Student: What is the target?

Tutor: It is the helicase BlpT from Streptococcus, or possibly one domain of it: MDSIIIVQAKKLISEFHKSFARCQQSSPDYVRIQRNIREIQSTLERINKENNKSLIALEKFYQSTSLIIGLGAIKLDNETLDKWRSYDRFHFDNVKPKLKLYGPIVV

Student: Our starting point is an 80-residue minibinder: DEDDEDEEVSLSELVTNQLALAAAIFEAEAKELSSRAEKRELAEEMIEKFRDEVRRYPFSPEQVEAIISEFERRVEKILQ

The predicted pose of the binder on its target:
Amino acid sequence: MDSIIIVQAKKLISEFHKSFARCQQSSPDYVRIQRNIREIQSTLERINKENNKSLIALEKFYQSTSLIIGLGAIKLDNETLDKWRSYDRFHFDNVKPKLKLYGPIVV
Amino acid sequence: DEDDEDEEVSLSELVTNQLALAAAIFEAEAKELSSRAEKRELAEEMIEKFRDEVRRYPFSPEQVEAIISEFERRVEKILQ
């Protein structure tokens, strides 16, 4: 099956990764985002199709990375921020509507 | 390896992961600050940014407030 969502996700994450790698920093947050990227790229290569496993993996990547960037814990140049915003829009428009969230909140 | 198209994302897991990561980020950033006033200012800023991130998910207003209250509790514990 040709999954437009998985193909586009791979493309946008790759573009973000190339820009992000040029920013190299020793901070823990840089390391966390770098790990997130490697993990999602590996997962999408393994599961190369749209199903709950790949969509959940994309959501976990998005949640962790979005939080680090959103809290202002890491400085990114404008190009890298633009690549992230492109993924953010894609994720919000295409991935989140397909996720099922269930169960009570436990805080 | 397994093709399980019915797997679902648990709200409890999402909330637990978000809270843990946000607290870890706050703790790391606060350690780089020397004064209690600076740490308090960071806390206030980070709580509002965390609220914005939580609102990106389909939680009810009551659920959002419960999540934010828990983050505030963890922030205060870190500042002790």
């Amino acid at each position: 099956m040709d999954s437009i969502i998985i193909v586009q996700a791979k493309k946008l994450i790759s573009e973000f990764h190339k820009s992000f790698a040029r920013c190299q920093q020793s901070s823990p947050d840089y390391v966390r985002i770098q790990r997130n990227i490697r993990e999602i790229q590996s997962t999408l290569e393994r599961i190369n199709k749209e199903n709950n496993k790949s969509l959940i993996a994309l959501e976990k990547f998005y949640q962790s990375t979005s939080l680090i960037i959103g809290l202002g814990a890491i400085k990114l140049d404008n190009e890298t921020l633009d690549k992230w915003r492109s993924y953010d829009r894609f994720h919000f428009d295409n991935v989140k509507p397909k996720l099922k969230l269930y169960g009570p909140i436990v805080v | 390896d397994e093709d399980d198209e019915d797997e679902e994302v648990s709200l409890s897991e999402l909330v637990t992961n978000q809270l843990a990561l946000a607290a870890a980020i706050f703790e790391a950033e606060a350690k780089e600050l020397s004064s209690r006033a600076e740490k308090r200012e960071l806390a206030e800023e980070m709580i509002e940014k965390f609220r914005d991130e939580v609102r990106r998910y389909p939680f009810s207003p009551e659920q959002v407030e419960a999540i934010i209250s828990e983050f505030e509790r963890r922030v205060e514990k870190i500042l002790q």

Where does it sit?

Tutor: Across the target's helical surface around Q63, L67 and L71, and along its C-terminal loop, K100 to V107. All structures and binding outcomes here are computed, not measured.

Student: True or false: L21->E weakens the binder's predicted binding.

Tutor: False, it is predicted to bind more strongly. L21, in the binder's first helix, lies against target S64 and L67. Glutamate keeps the L67 contact and adds a salt bridge to target R32, so a charge probably suits this edge of the hydrophobic patch. This design becomes the template, the best so far, on which further substitutions are made.

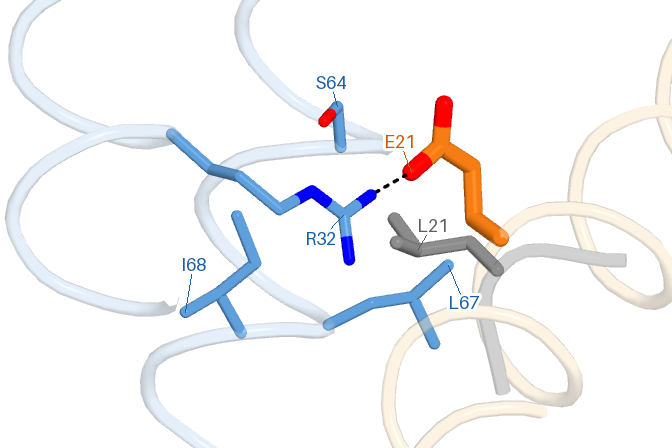
L21->E near target R32, S64, L67 and I68, with the old side chain gray, the new one orange and target residues blue. In every panel, a dashed line is a polar contact in that particular model; the description keeps to bonds found in a majority of the models.

Student: Describe how L11->K + A24->R binds compared with the template.

Tutor: More tightly, by prediction, so both are carried forward. In the first helix, K11 keeps leucine's backbone hydrogen bonding to target Y102 and its contacts with L101 and I105, and also lies along Y102 and G103. A24 hardly reaches the target, whereas R24 forms a salt bridge with target D29, despite the like charge of R32 nearby. Either substitution could contribute.

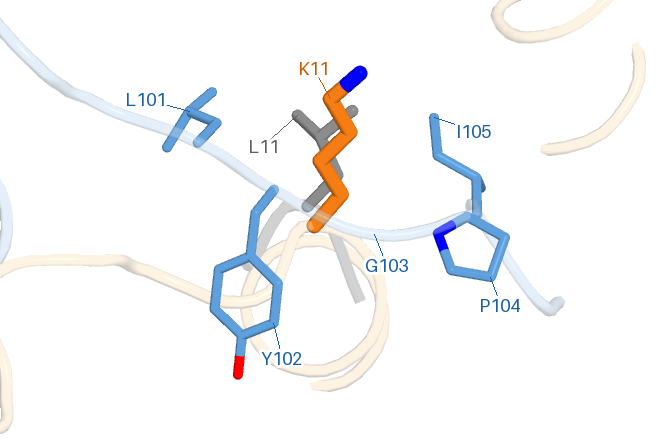
L11->K beside the target loop from L101 to I105.

Student: Up, down or flat: predicted binding after N17->D + E53->K?

Tutor: Down, so the template stays. Binder N17 only grazes target Q63, and aspartate makes no lasting contact. In the second helix, K53 still hydrogen-bonds to target S66 and touches L67, but fits less closely against S66. Binder V9 also loses its backbone bonds to target K100 and Y102. I can't separate the two substitutions' effects.

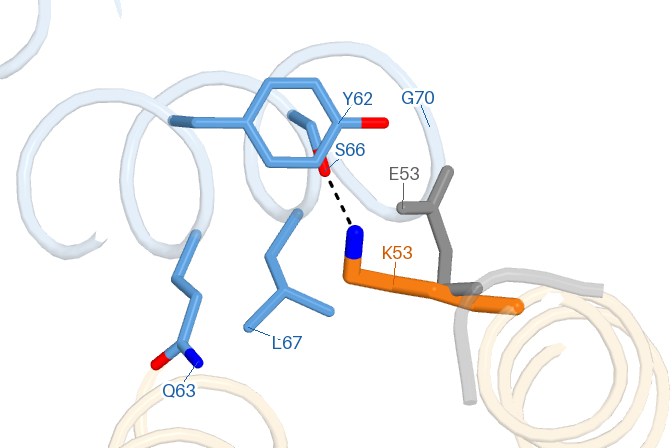
E53->K near target Y62, Q63, S66 and L67.

Student: Tell me whether E8->D + K49->R leaves binding better or worse.

Tutor: Worse in the prediction, and neither is kept. D8, in the binder's opening loop, still touches target Y102 and adds K100. R49, in the second helix, rests on target L71 as lysine does. These contacts explain little, though binder Q18 loses target L67 and binder E29 loses a hydrogen bond to the target's A73 backbone.

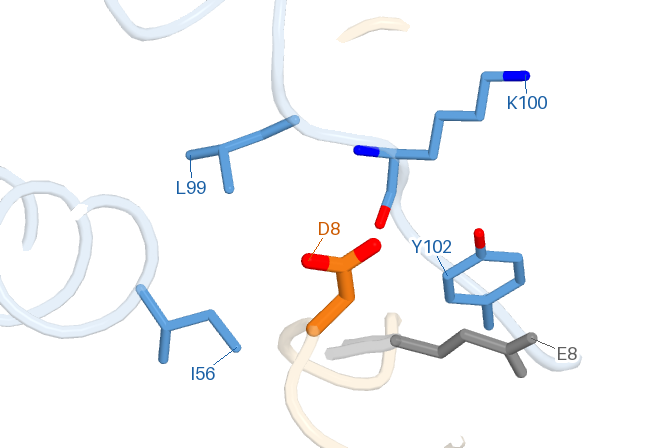
E8->D near target I56, L99, K100 and Y102.

Student: If the binder carried V9->E + F59->L, would binding get stronger?

Tutor: No, it is expected to weaken greatly, so we keep the template. Binder V9 nestles against target I56 and L101 and pairs its backbone with K100 and Y102. Glutamate loses all of this, while L59, in the loop after the second helix, keeps phenylalanine's contact with target I105. A charge in a hydrophobic spot is the likelier culprit, though it isn't tested alone.

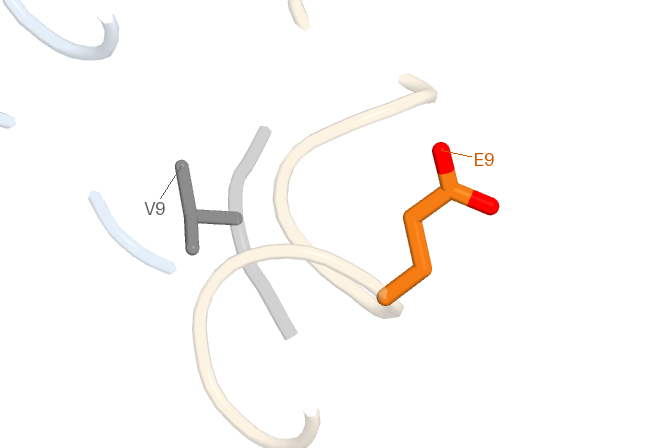
V9->E, with the old binder laid onto the new pose and no target residue close enough to draw.

Student: True or false: L14->F + E70->G makes a weaker binder.

Tutor: True, as modelled, and both are dropped. In the first helix, F14 leans against target Q63, replacing a hydrogen bond made through the backbone. In the third helix, glycine gives up E70's contact with target V107. Glycine also tends to destabilize helices, but either change could be responsible.

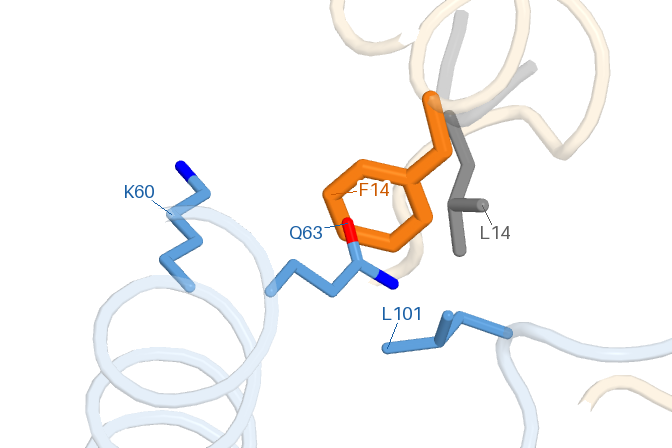
L14->F near target K60, Q63 and L101.

Student: How does R24->H + P58->F compare with the template?

Tutor: It is predicted to bind more weakly, so the template stands. Binder H24, shorter and mostly uncharged, loses the salt bridge to target D29. In the binder's loop, P58 touches target L101, while phenylalanine meets K96 instead. Both positions give up a contact, so the blame is unclear.

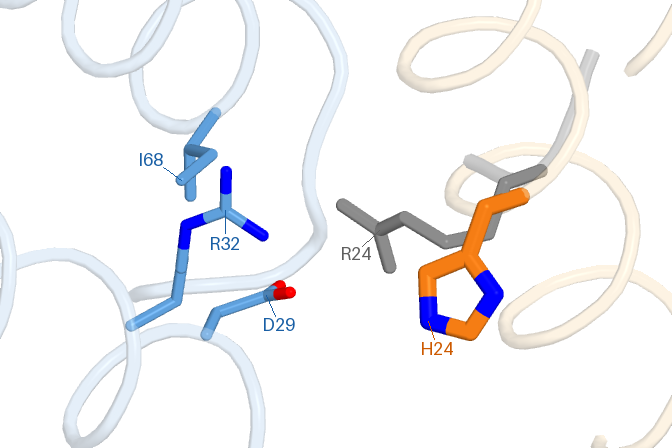
R24->H near target D29, R32 and I68.

Student: Up, down or flat after Y57->M?

Tutor: Predicted binding goes down, and tyrosine stays. Y57, in that same loop, lies against target E59 and K96 and hydrogen-bonds to both. Methionine has neither the ring nor the hydroxyl and merely brushes target Q63, which plausibly explains the decline.

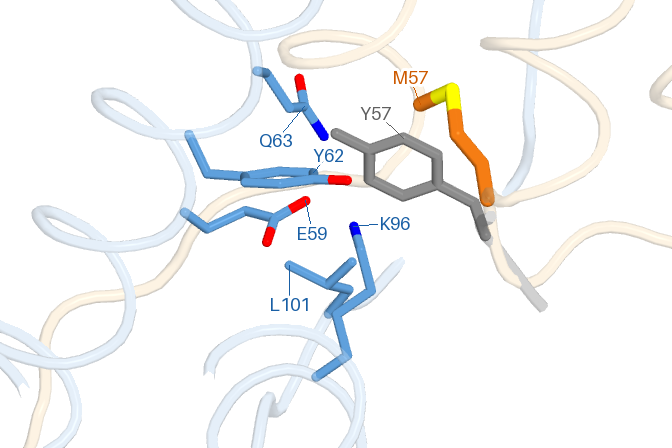
Y57->M among target E59, Y62, Q63, K96 and L101.

Student: Does D3->E + D6->L leave binding better or worse?

Tutor: Better, by prediction, and this becomes the template. Both sit in the binder's opening loop. Position 3 has no steady target contact either way, and position 6 only grazes target N52. Binder Y57 gains contacts with target Q63 and L101, but others disappear, including binder V9's with target I56. The contacts offer no clear explanation.

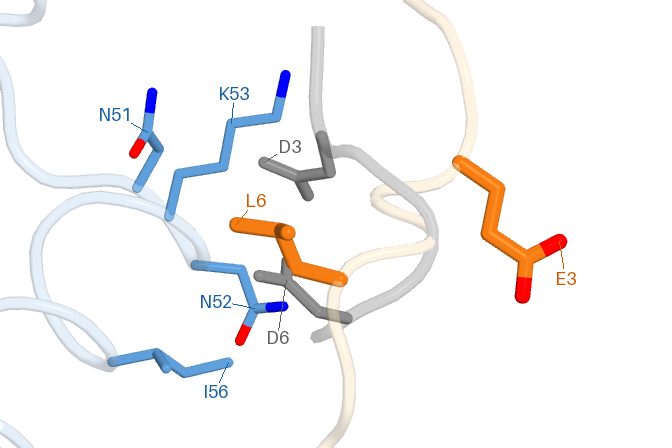
D3->E + D6->L near target N51, N52, K53 and I56.

Student: Would A66->M strengthen binding?

Tutor: No, predicted binding is far weaker, so alanine stays. A66, in the binder's third helix, just brushes target V107. With methionine the binder can't be placed reliably on the target, so there are no new contacts to trust. The larger side chain may crowd the interface or disturb the binder's fold.

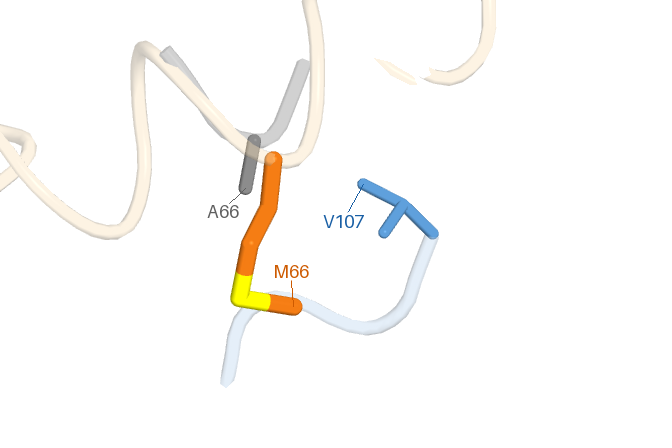
A66->M near target V107, with the variant laid onto the earlier design's pose.

Student: True or false: R24->H by itself weakens binding.

Tutor: True, and the predicted loss is large, so arginine stays. Histidine loses the salt bridge to target D29 and only skims R32. Binder E29 also ends up near the like charge of target D29. With the substitution isolated, we can infer that a long, positive side chain matters here.

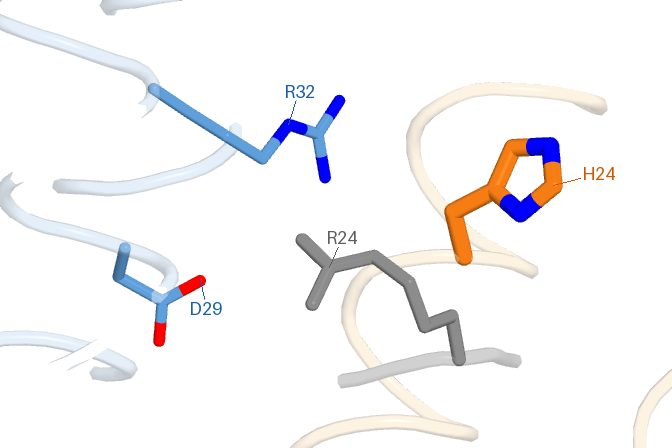
R24->H beside target D29 and R32.

Student: Describe binding with S60->T against the template.

Tutor: It is predicted to be about the same, and the template is unchanged. Neither serine nor threonine at this binder loop position holds a target contact, so the extra methyl group probably matters little.

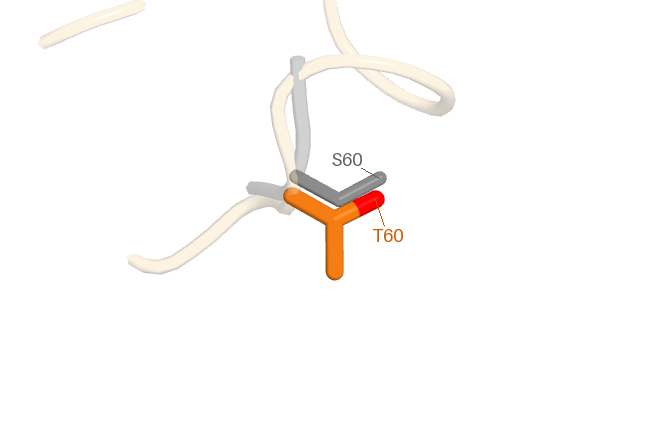
S60->T, with no target residue close enough to draw.

Student: Up, down or flat after E27->K?

Tutor: Flat in the prediction, so it isn't adopted. This first-helix position makes no steady target contact with either charge, which may be why it tolerates the reversal.

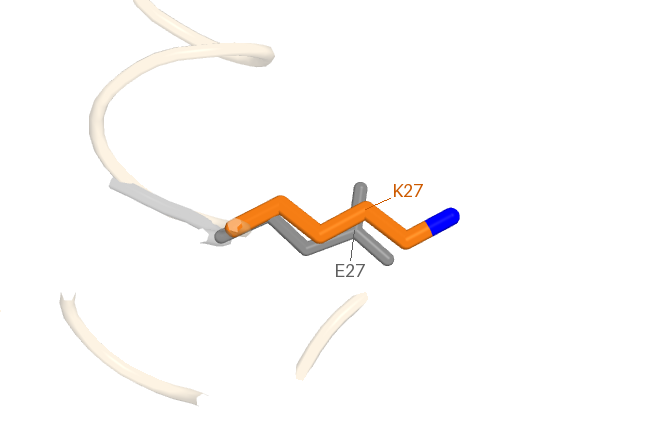
E27->K, with no target residue near enough to show.

Student: Tell me whether S10->A is better or worse than the template.

Tutor: Predicted binding is worse, and serine stays. Both residues only graze target Y102, so the contacts don't explain it. Serine just before a helix often caps it with its hydroxyl, and alanine may remove that support from the binder's first helix.

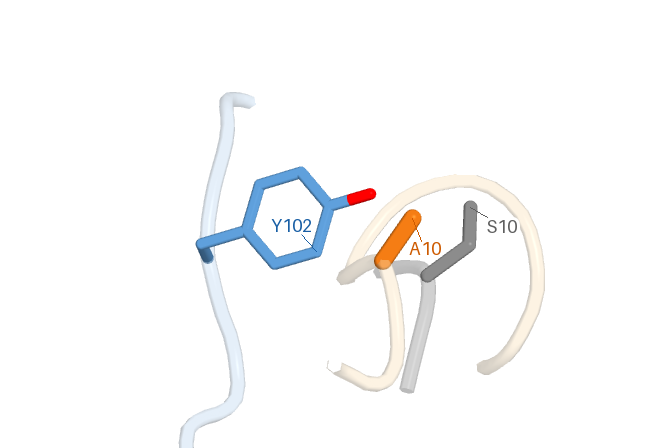
S10->A beside target Y102.

Student: If the binder carried K49->R alone, would binding get stronger?

Tutor: No, it is expected to stay about the same, so lysine remains. Arginine keeps the contact with target L71 and adds a hydrogen bond to the G70 backbone, without evident benefit. That hints that E8->D drove the earlier pair's decline, although the template has changed since.

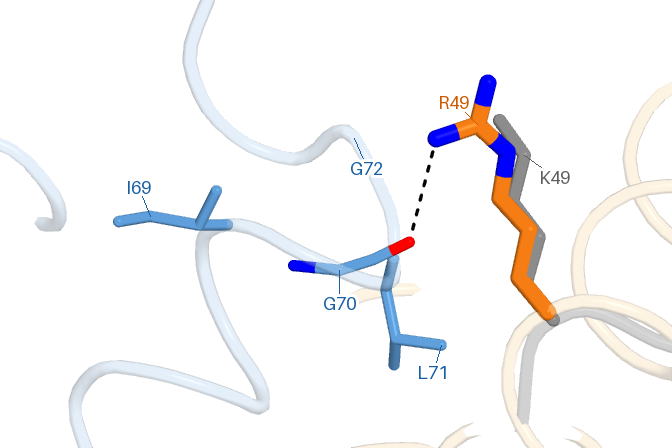
K49->R near target I69, G70, L71 and G72.

Student: True or false: M46->L + A66->I weakens binding.

Tutor: True, greatly so in the prediction, and neither is kept. In the template, M46 of the second helix rests against target L71, and A66 is close to target V107. The variant has no dependable placement on the target. This echoes A66->M and suggests that position 66 tolerates little bulk, but M46->L may contribute too.

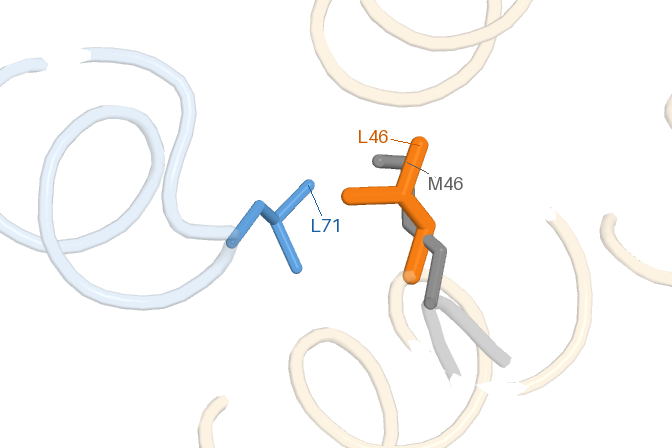
M46->L near target L71, with the variant laid onto the earlier design's pose.

Student: Which design is best overall?

Tutor: The one carrying D3->E + D6->L + L11->K + L21->E + A24->R. It is predicted to bind far better than the start, with a confidently modelled interface: DEEDELEEVSKSELVTNQLAEAARIFEAEAKELSSRAEKRELAEEMIEKFRDEVRRYPFSPEQVEAIISEFERRVEKILQ

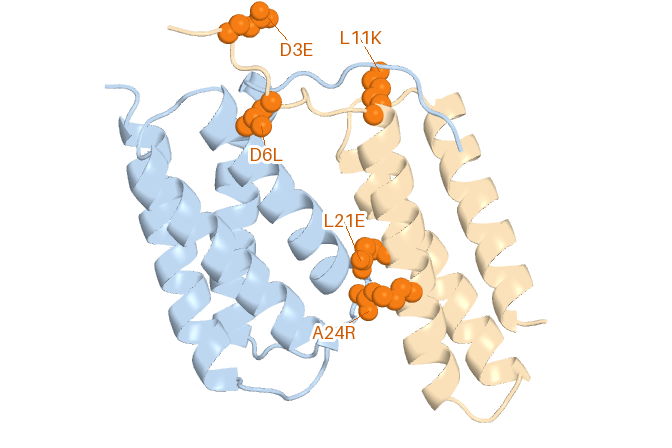
The whole final complex, with the target pale blue, the binder pale orange and side chains that differ from the start as orange spheres.

Student: So what does this target want from a binder?

Tutor: The predictions favor covering two largely hydrophobic areas. Along the target's C-terminal loop, binder V9 and K11 pair their backbones with Y102, and S12 with P104, while binder V15, F59 and I67 gather around target I105. On the helical surface, binder I25, M46 and F50 cover target L71, with F50 also reaching L67.

Around these areas, they favor well-placed polar side chains: arginine at binder position 24 for target D29, tyrosine at 57 near target K96, and glutamate at 21, although its salt bridge to target R32 is absent from the final model. Binder E53 hydrogen-bonds to target S66, and binder R56 forms a salt bridge with target D88.

On the binder, the predictions argue against histidine at 24, methionine at 57, alanine at 10 and bulk at 66. A charge at 9 is also suspect, though that evidence comes from a paired substitution.